Interviewer: How does an antibody grip a surface that mixes charged and polar side chains, aromatic rings and exposed backbone? Polar groups give up water on binding and need partners in return. Our target is a TonB C-terminal domain-containing protein from Caulobacter, possibly just one domain of it.

The target sequence: MTWKTTLAYAAAIAALGAAHSAAAEETRDFVTRPVWARTPSVNDMHNHYPVRAGTKGGKAVLECQIDAAGAFSGCTVTSEAPTDVDLGAAALKLSRLFRMKPKDAEGKPVDGRWLTLPIEWKPGRW

The starting Fv, VH and VL, each numbered sequentially: VH: QVQLVESGGGVVQPGRSLRLSCAASGFTFEDYSMHWVRQAPGKGLEWVALIGRPSFFIYYSDSVKGRFTISRDNSKNTLYLQLKSLRPDDTAVYYCVGVGPDEPGGQFDHWGQGTLVTVSS VL: DIQMTQSPSSLSASIGDRVTITCRASRHIDDYLNWYQHKPGRAPKLLIYEADKLRAGVPSRFSGSGSGTDFTFTISSLQPEDFATYYCQQNYDAPLAFGGGTKVDIK

Structure prediction before any mutation:
């Protein structure tokens, strides 16, 4: 059993219908097909798992902006389950270990774009 | 200075059990991920087991799964390996290995001297 | 499980020679690849971590390169104290794995 690279998924593109009031949301460009240069190891995953979360694991979802080097320049927690057991804070620390290649799978530069990053801990059975 | 000292090795018959211990000093034991690595005579290094900082993260090699149990007692700064149903091919020097929280990539930087387990009829 | 294939299994070289050892992972392990030196009667010693980073106190004649699946370890000028067996090791995913080792004998 492993904590492999926690999956990065297709980002939702913000709707453009309210351009007059939500310009930042309308201009956010999400990476939907990331290419990873580095992702957390099994050791990184379990070292960041919060003890307060117990033994069943859990999940946090981040939204992150990407810099020219493919690192995350800023992340926010959009959800966590279960709540109040530090999963979001742990995911934020883990986010520093991800590095994207400078271009996505379609050859488009990632700099300044956004990614929805789900991070899930599924403790091993042994 | 970091120190890991294994003990509990010896000569045993097939099918018997042993418990290995690893006494740790010179670092904050509870912050370390702990591993066992072994080397059979004339063979290479083989990773055996891992116990994480939260002790419920435990992994075994397929060669020992179901027979060996890794555990730790943080209050005693001690790592354990319980070896059950021993076979002649479990004969090896067993090393205790510590991986600190500040070691990116989880490299095996701190090793004990090893303890010899010999399983023979 | 990730298999590590290390070659050659042994080699003989003279003092001053360049020695090159290769290691291949059965799937992508990013840069989570370490190199160890092991001498009889002693614990293994970490030389290189994260594929190409030299551990503090290790002589600069040792180096590593590679990422993904293909990795290389080099001793630029072999010294008498370098007679040992060398192992690569992946620590990306459990179960962790060592290569089969390369015994370096002085010719």
């Amino acid at each position: 059993m492993t904590w492999k690279t926690t999956l990065a998924y297709a980002a939702a593109i913000a709707a453009l219908g309210a351009a007059h009031s939500a310009a930042a949301e309308e201009t956010r460009d999400f990476v939907t097909r990331p290419v990873w240069a580095r992702t957390p190891s099994v050791n990184d995953m379990h070292n960041h798992y919060p003890v307060r979360a117990g033994t069943k694991g859990g999940k946090a979802v981040l939204e992150c902006q990407i810099d020219a080097a493919g690192a995350f320049s800023g992340c926010t927690v959009t959800s966590e389950a279960p709540t109040d057991v530090d999963l979001g804070a742990a995911a934020l620390k883990l986010s520093r270990l991800f590095r994207m290649k400078p271009k996505d799978a379609e050859g488009k530069p990632v700099d300044g774009r956004w990614l929805t990053l789900p991070i899930e801990w599924k403790p091993g059975r042994w | 200075q970091v120190q890991l000292v294994e003990s509990g090795g010896g000569v045993v018959q097939p099918g018997r059990s042993l418990r290995l211990s690893c006494a740790a000093s010179g670092f904050t034991f509870e912050d370390y991920s702990m591993h066992w690595v072994r080397q059979a005579p004339g063979k290479g290094l083989e990773w055996v087991a891992l116990i994480g900082r939260p002790s419920f993260f435990i992994y075994y090699s397929d060669s020992v799964k179901g027979r060996f149990t890794i555990s730790r007692d943080n209050s005693k700064n001690t790592l354990y390996l319980q070896l059950k149903s021993l076979r002649p091919d479990d004969t090896a020097v067993y090393y205790c290995v510590g991986v600190g929280p500040d070691e990116p990539g989880g490299q095996f930087d701190h090793w004990g001297q090893g303890t010899l387990v010999t399983v023979s009829s | 499980d990730i298999q590590m294939t290390q070659s050659p299994s042994s080699l003989s070289a003279s003092i001053g020679d360049r020695v090159t050892i290769t290691c291949r992972a059965s799937r992508h392990i990013d840069d989570y690849l370490n190199w160890y030196q092991h001498k009889p009667g002693r614990a293994p010693k970490l030389l290189i971590y994260e594929a190409d980073k030299l551990r503090a106190g290790v002589p600069s004649r040792f180096s590593g390169s590679g990422s993904g699946t293909d990795f290389t370890f080099t001793i630029s000028s072999l010294q008498p104290e370098d007679f040992a067996t060398y192992y690569c090791q992946q620590n990306y995913d459990a179960p962790l794995a060592f290569g089969g080792g390369t015994k370096v004998d002085i010719k």

Designer: Every structure and change in binding here is a model's prediction, not a measurement. Each round is compared with the parent sequence, the best so far.

Interviewer: What happens with VH Phe57 to Leu and VL Tyr32 to Asp?

Designer: Phe57, in CDR-H2, rests against target Trp3, His46 and Tyr49. Tyr32, in CDR-L1, hydrogen-bonds to target Arg38, Asp44 and the backbone of Thr39 and Ser41. The predicted effect is strongly negative, with no reliable binding arrangement. Losing both rings probably removes too much support, though neither swap is isolated.

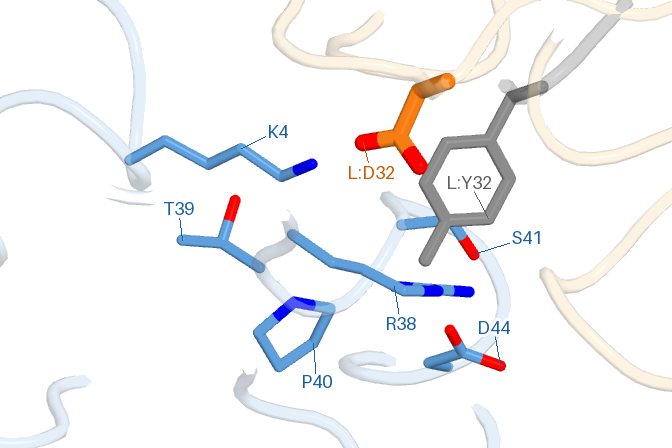
VL Tyr32 to Asp near target Arg38, Ser41 and Asp44, with the old side chain gray, the new one orange and the target blue. Here and below, any dashes link polar atoms that lie close in one sampled model; the text goes by what most predictions agree on, which may be fewer bonds.

Interviewer: And VH Arg53 to Thr with VH Phe56 to Ser?

Designer: In CDR-H2, Arg53 bonds to target Asn47's backbone, while Phe56 lies against target Tyr49, Thr55 and Pro123. This pair is predicted to bind more weakly. Both replacements only graze the target, suggesting that short side chains cannot span the gap.

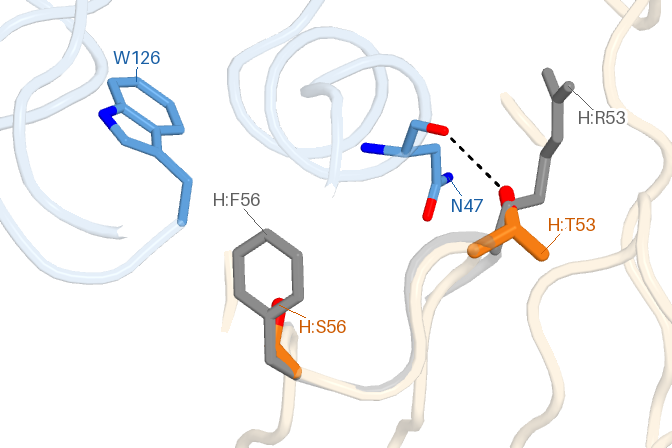
VH Arg53 to Thr and Phe56 to Ser with target Asn47 and Trp126, the old binder overlaid on the new pose.

Interviewer: What about VL Leu96 to Phe?

Designer: This CDR-L3 leucine just brushes target Val42. The swap is predicted to be tolerated. The ring meets Val42 more fully and hydrogen bonds appear elsewhere, but without net benefit, so the parent sequence stays.

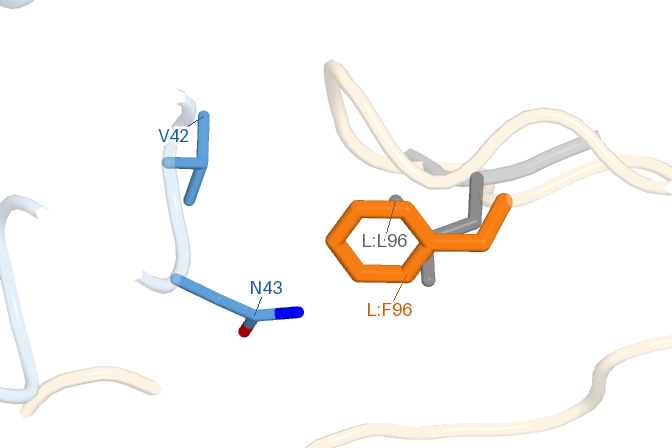
VL Leu96 to Phe beside target Val42 and Asn43.

Interviewer: Suppose that swap comes with VH Ser33 to Gln.

Designer: Ser33, in CDR-H1, hydrogen-bonds to target Asn43 and Asn47. The modelled interface neither improves nor deteriorates appreciably. Gln33 keeps only the Asn43 bond, Phe96 now leans on Asn43, and the binder shifts. Gains and losses seem to cancel.

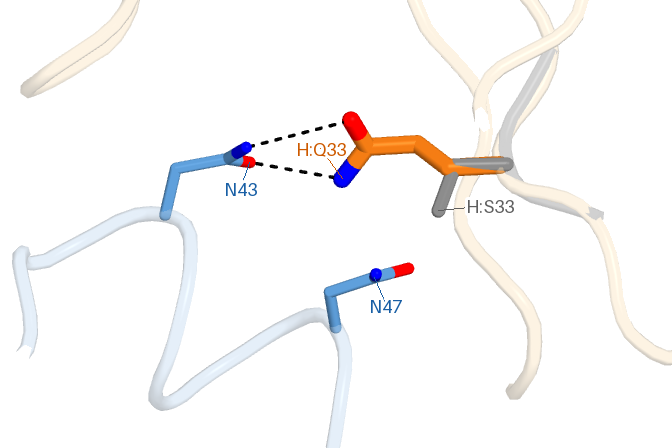
VH Ser33 to Gln near target Asn43 and Asn47, the old binder overlaid on the new pose.

Interviewer: How do VL Tyr32 to Phe and VL Asp93 to Ile fare?

Designer: Tyr32 makes that hydrogen-bond network around target Arg38, and Asp93, in CDR-L3, touches target Thr2. Together they are predicted to be very damaging, leaving no trustworthy pose. Phenylalanine lacks the hydroxyl, a plausible cause, although Ile93 may contribute.

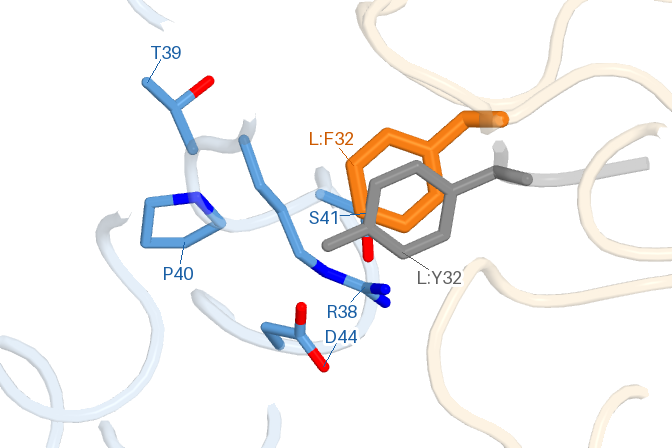
VL Tyr32 to Phe among target Arg38, Thr39, Ser41 and Asp44.

Interviewer: What does VL Tyr92 to Pro do?

Designer: This CDR-L3 tyrosine bonds to target Thr39, sits against Ser41 and pairs backbone to backbone with Val42. The modelled interface deteriorates sharply, and no convincing complex emerges. Proline has no backbone NH and restricts the loop, so it probably disrupts that pairing.

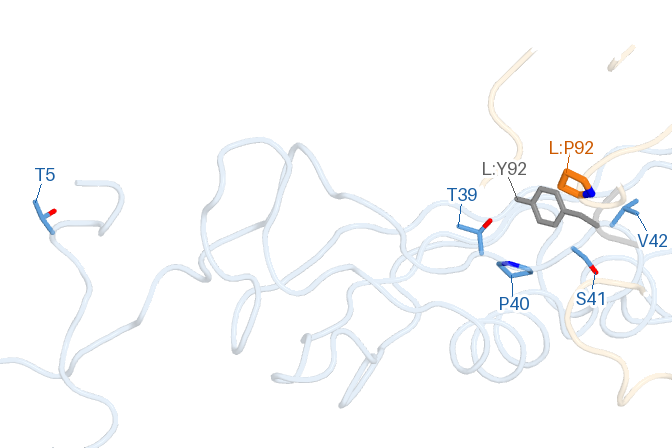
VL Tyr92 to Pro beside target Thr39, Ser41 and Val42.

Interviewer: Take VH Tyr59 to Phe with VL Glu50 to Asp.

Designer: Tyr59, in CDR-H2, contacts target Trp3 and Val42; Glu50, in CDR-L2, forms a salt bridge with target Arg38. These swaps are predicted to be harmless but bring no gain. The binder shifts, Phe59 meets His46, and Asp50 retains the bridge. Preserving the ring and the charge may be enough.

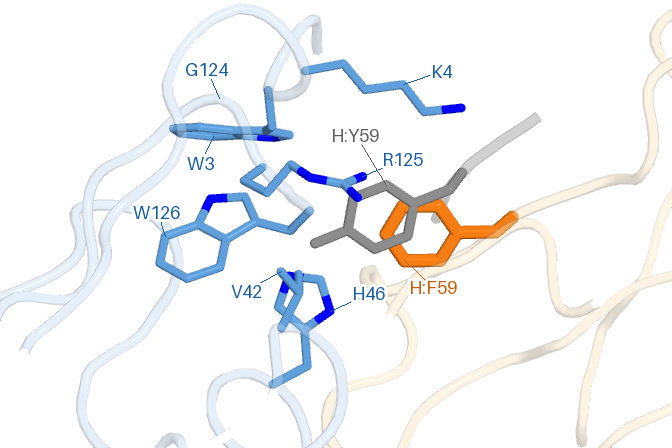
VH Tyr59 to Phe with target Trp3, Val42, His46 and Trp126.

Interviewer: And VH Arg53 to Asn with VL Asp31 to Asn?

Designer: Arg53 reaches target Asn47's backbone, and Asp31, in CDR-L1, forms another salt bridge with target Arg38. The combination is predicted to be severely harmful, with no dependable pose. Lost reach at VH 53, lost charge at VL 31, or both could be responsible.

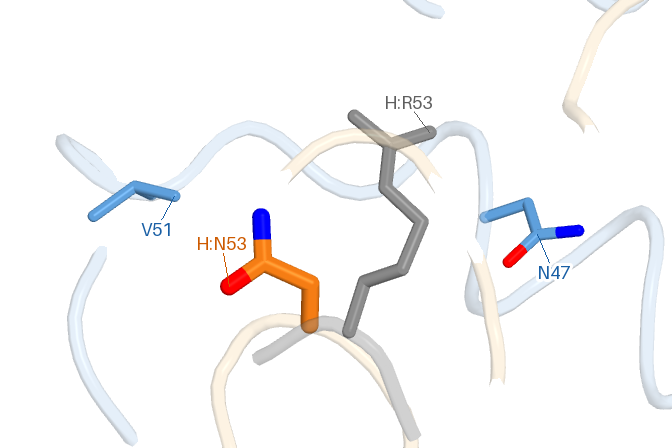
VH Arg53 to Asn near target Asn47 and Val51.

Interviewer: What about VL Tyr92 to Lys?

Designer: Again, the tyrosine touches target Thr39, Ser41 and Val42. This version is predicted to bind more tightly and becomes the parent sequence. Lysine keeps the Thr39 bond and the Val42 pairing, adding bonds to the backbone of Thr39 and Pro40. Its flexible, positively charged side chain likely suits the loop's exposed carbonyls.

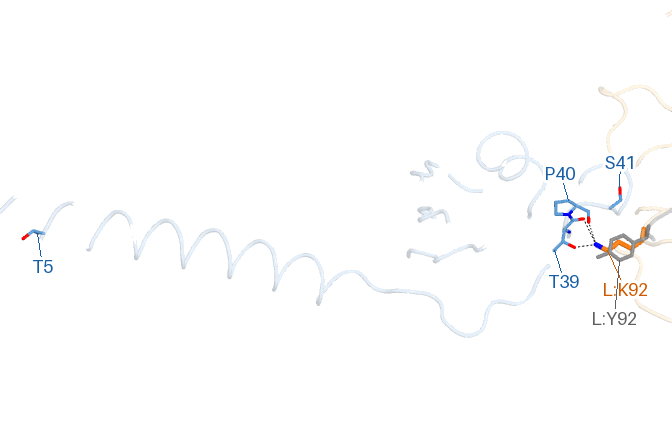
VL Tyr92 to Lys beside target Thr39, Pro40 and Ser41.

Interviewer: How about VH Gly106 to Ser?

Designer: This CDR-H3 glycine only skims target Asn43. The predicted effect is neutral. Serine finds no lasting partner, which may explain why it adds nothing, and a little CDR-H2 packing disappears.

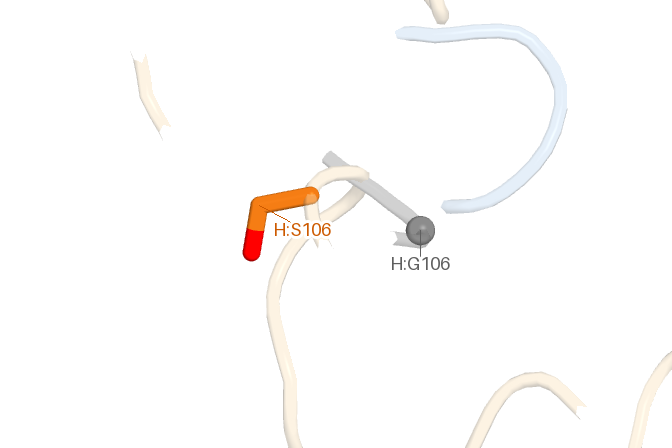
VH Gly106 to Ser, the old binder overlaid on the new pose, with no target residue close enough to draw.

Interviewer: And VH Pro101 to Lys?

Designer: Pro101, also in CDR-H3, makes faint contact with target Asn47. The change is predicted to be tolerated, no more. Lysine settles against Asn47, and VH Ile58 picks up target Arg125 and Trp126, yet those contacts apparently add little. The parent sequence stands.

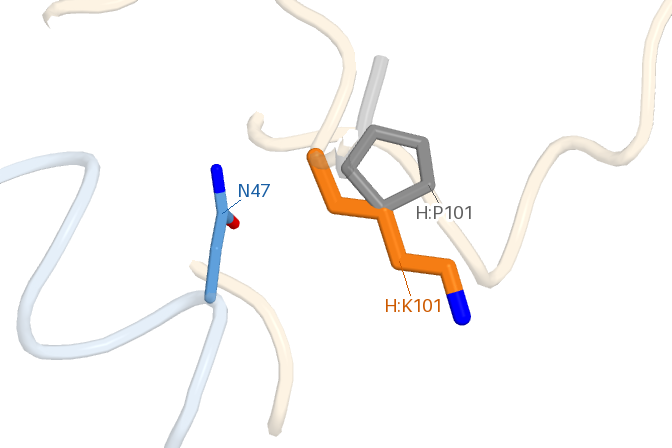
VH Pro101 to Lys beside target Asn47.

Interviewer: What comes of VH Val99 to Glu with VH Phe108 to His?

Designer: Both belong to CDR-H3. Val99 grazes target Asn43, and Phe108 has no persistent target contact. The pair is predicted to be advantageous, and both swaps carry forward. Their own contacts hardly change, so they don't explain the result. Elsewhere, VH Ile58 gains backbone bonds to target Gly124 and Trp126 and rests on Arg125, hinting at an indirect effect.

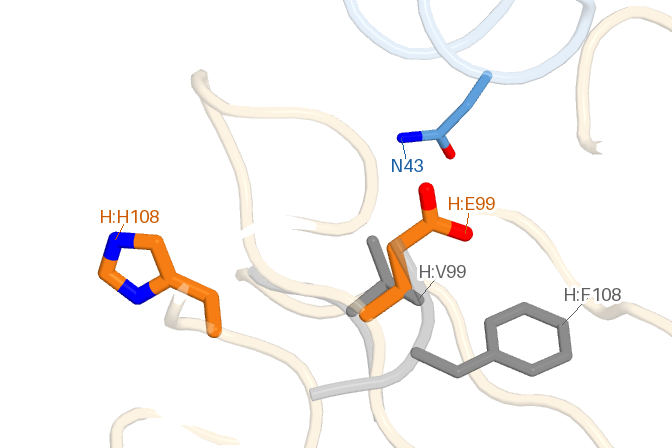
VH Val99 to Glu and Phe108 to His with target Asn43, the old binder overlaid on the new pose.

Interviewer: What about VH Pro54 to Tyr and VH Phe56 to Tyr?

Designer: Pro54, in CDR-H2, lightly touches target His46 and Val51. Phe56 now covers target Tyr49, Val51, Gly54, Thr55 and Pro123, with a backbone bond to Gly124. The modelled interface improves, giving a new parent sequence. Tyr54 nestles against Val51, while Tyr56 keeps all but the Pro123 contact and adds a bond to Val51's backbone. Fuller packing and the added hydroxyl could each help.

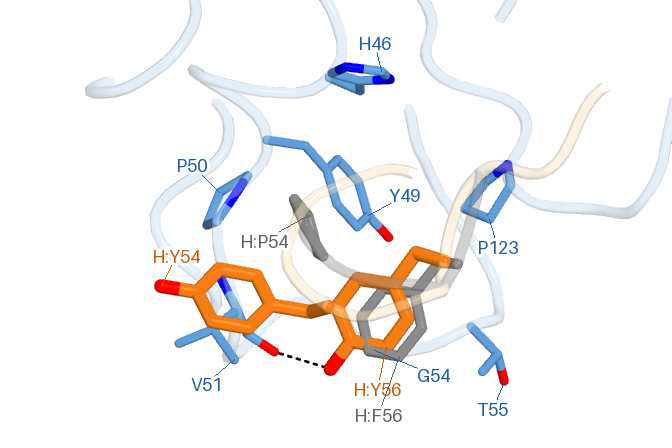
VH Pro54 to Tyr and Phe56 to Tyr around target Tyr49, Val51 and Thr55.

Interviewer: And VH Gly52 to Leu?

Designer: This CDR-H2 glycine sits just within reach of target His46. The variant is predicted to bind much more weakly. Leucine presses against His46, but VH Arg53 loses its packing on Asn47, and VH Tyr56 loses its bonds to Val51 and Gly124. The bulk probably displaces the loop.

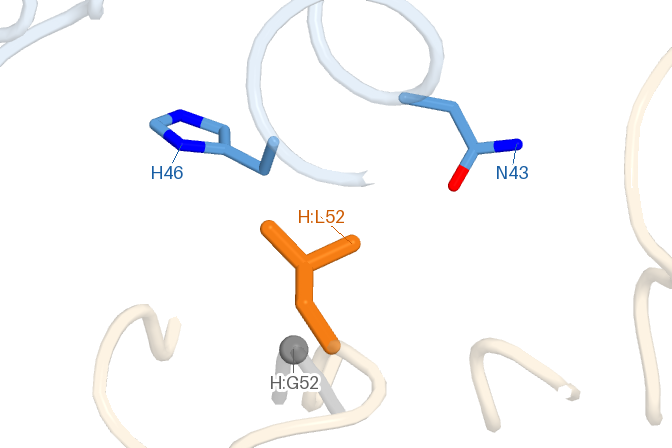
VH Gly52 to Leu near target Asn43 and His46.

Interviewer: How do VH Arg53 to Gln and VL Leu96 to Val compare?

Designer: Arg53 lies along target Asn47 and bonds to its backbone; Leu96 brushes target Val42. The pair is predicted to be harmless, without displacing the parent sequence. Glutamine still touches and bonds to Asn47, suggesting that reach matters more than charge there. Val96 loses contact, and VL Glu50's salt bridge disappears.

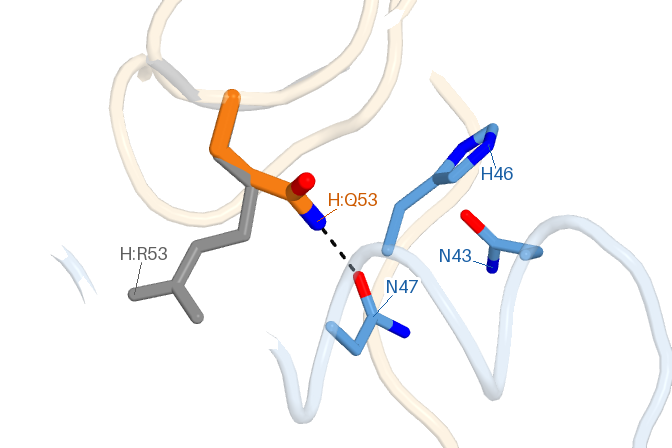
VH Arg53 to Gln near target Asn43, His46 and Asn47.

Interviewer: Which design comes out best overall?

Designer: The one carrying VL Lys92 with VH Tyr54, Tyr56, Glu99 and His108. It is predicted to bind far more tightly than the start, with a confidently modelled interface.

Its sequence: VH: QVQLVESGGGVVQPGRSLRLSCAASGFTFEDYSMHWVRQAPGKGLEWVALIGRYSYFIYYSDSVKGRFTISRDNSKNTLYLQLKSLRPDDTAVYYCVGEGPDEPGGQHDHWGQGTLVTVSS VL: DIQMTQSPSSLSASIGDRVTITCRASRHIDDYLNWYQHKPGRAPKLLIYEADKLRAGVPSRFSGSGSGTDFTFTISSLQPEDFATYYCQQNKDAPLAFGGGTKVDIK

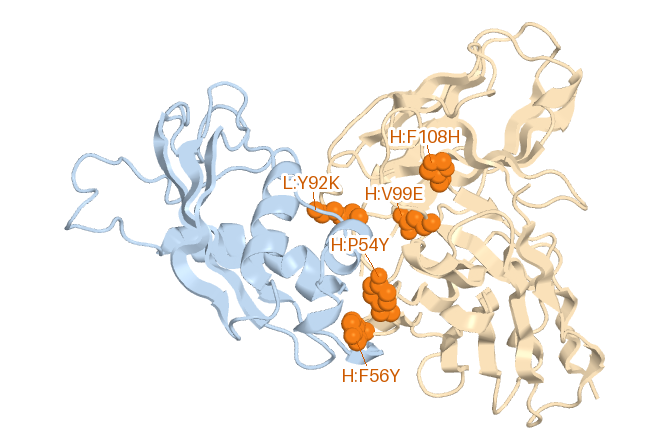
The final complex, target pale blue and binder pale orange, with side chains that differ from the start as orange spheres.

Interviewer: So what does this target want from a binder?

Designer: Along the target's Arg38 to Val42 stretch, the predictions favor polar partners: tyrosine at VL 32, lysine at VL 92 with its backbone free to pair, and acidic residues at VL 31 and 50, though the latter's bridge seems dispensable.

Around target His46 to Thr55, they favor aromatic rings at VH 54, 56 and 57, a long polar side chain at VH 53 and glycine at VH 52. The backbones of VH 56, 58 and 60 pair with target Gly124 and Trp126. VH Glu99 and His108 are favored as a pair, for unclear reasons.

The predictions argue against proline at VL 92 and bulk at VH 52. Stripping the rings, hydroxyl or charge from the main contacts also looks risky, although that evidence comes from paired swaps.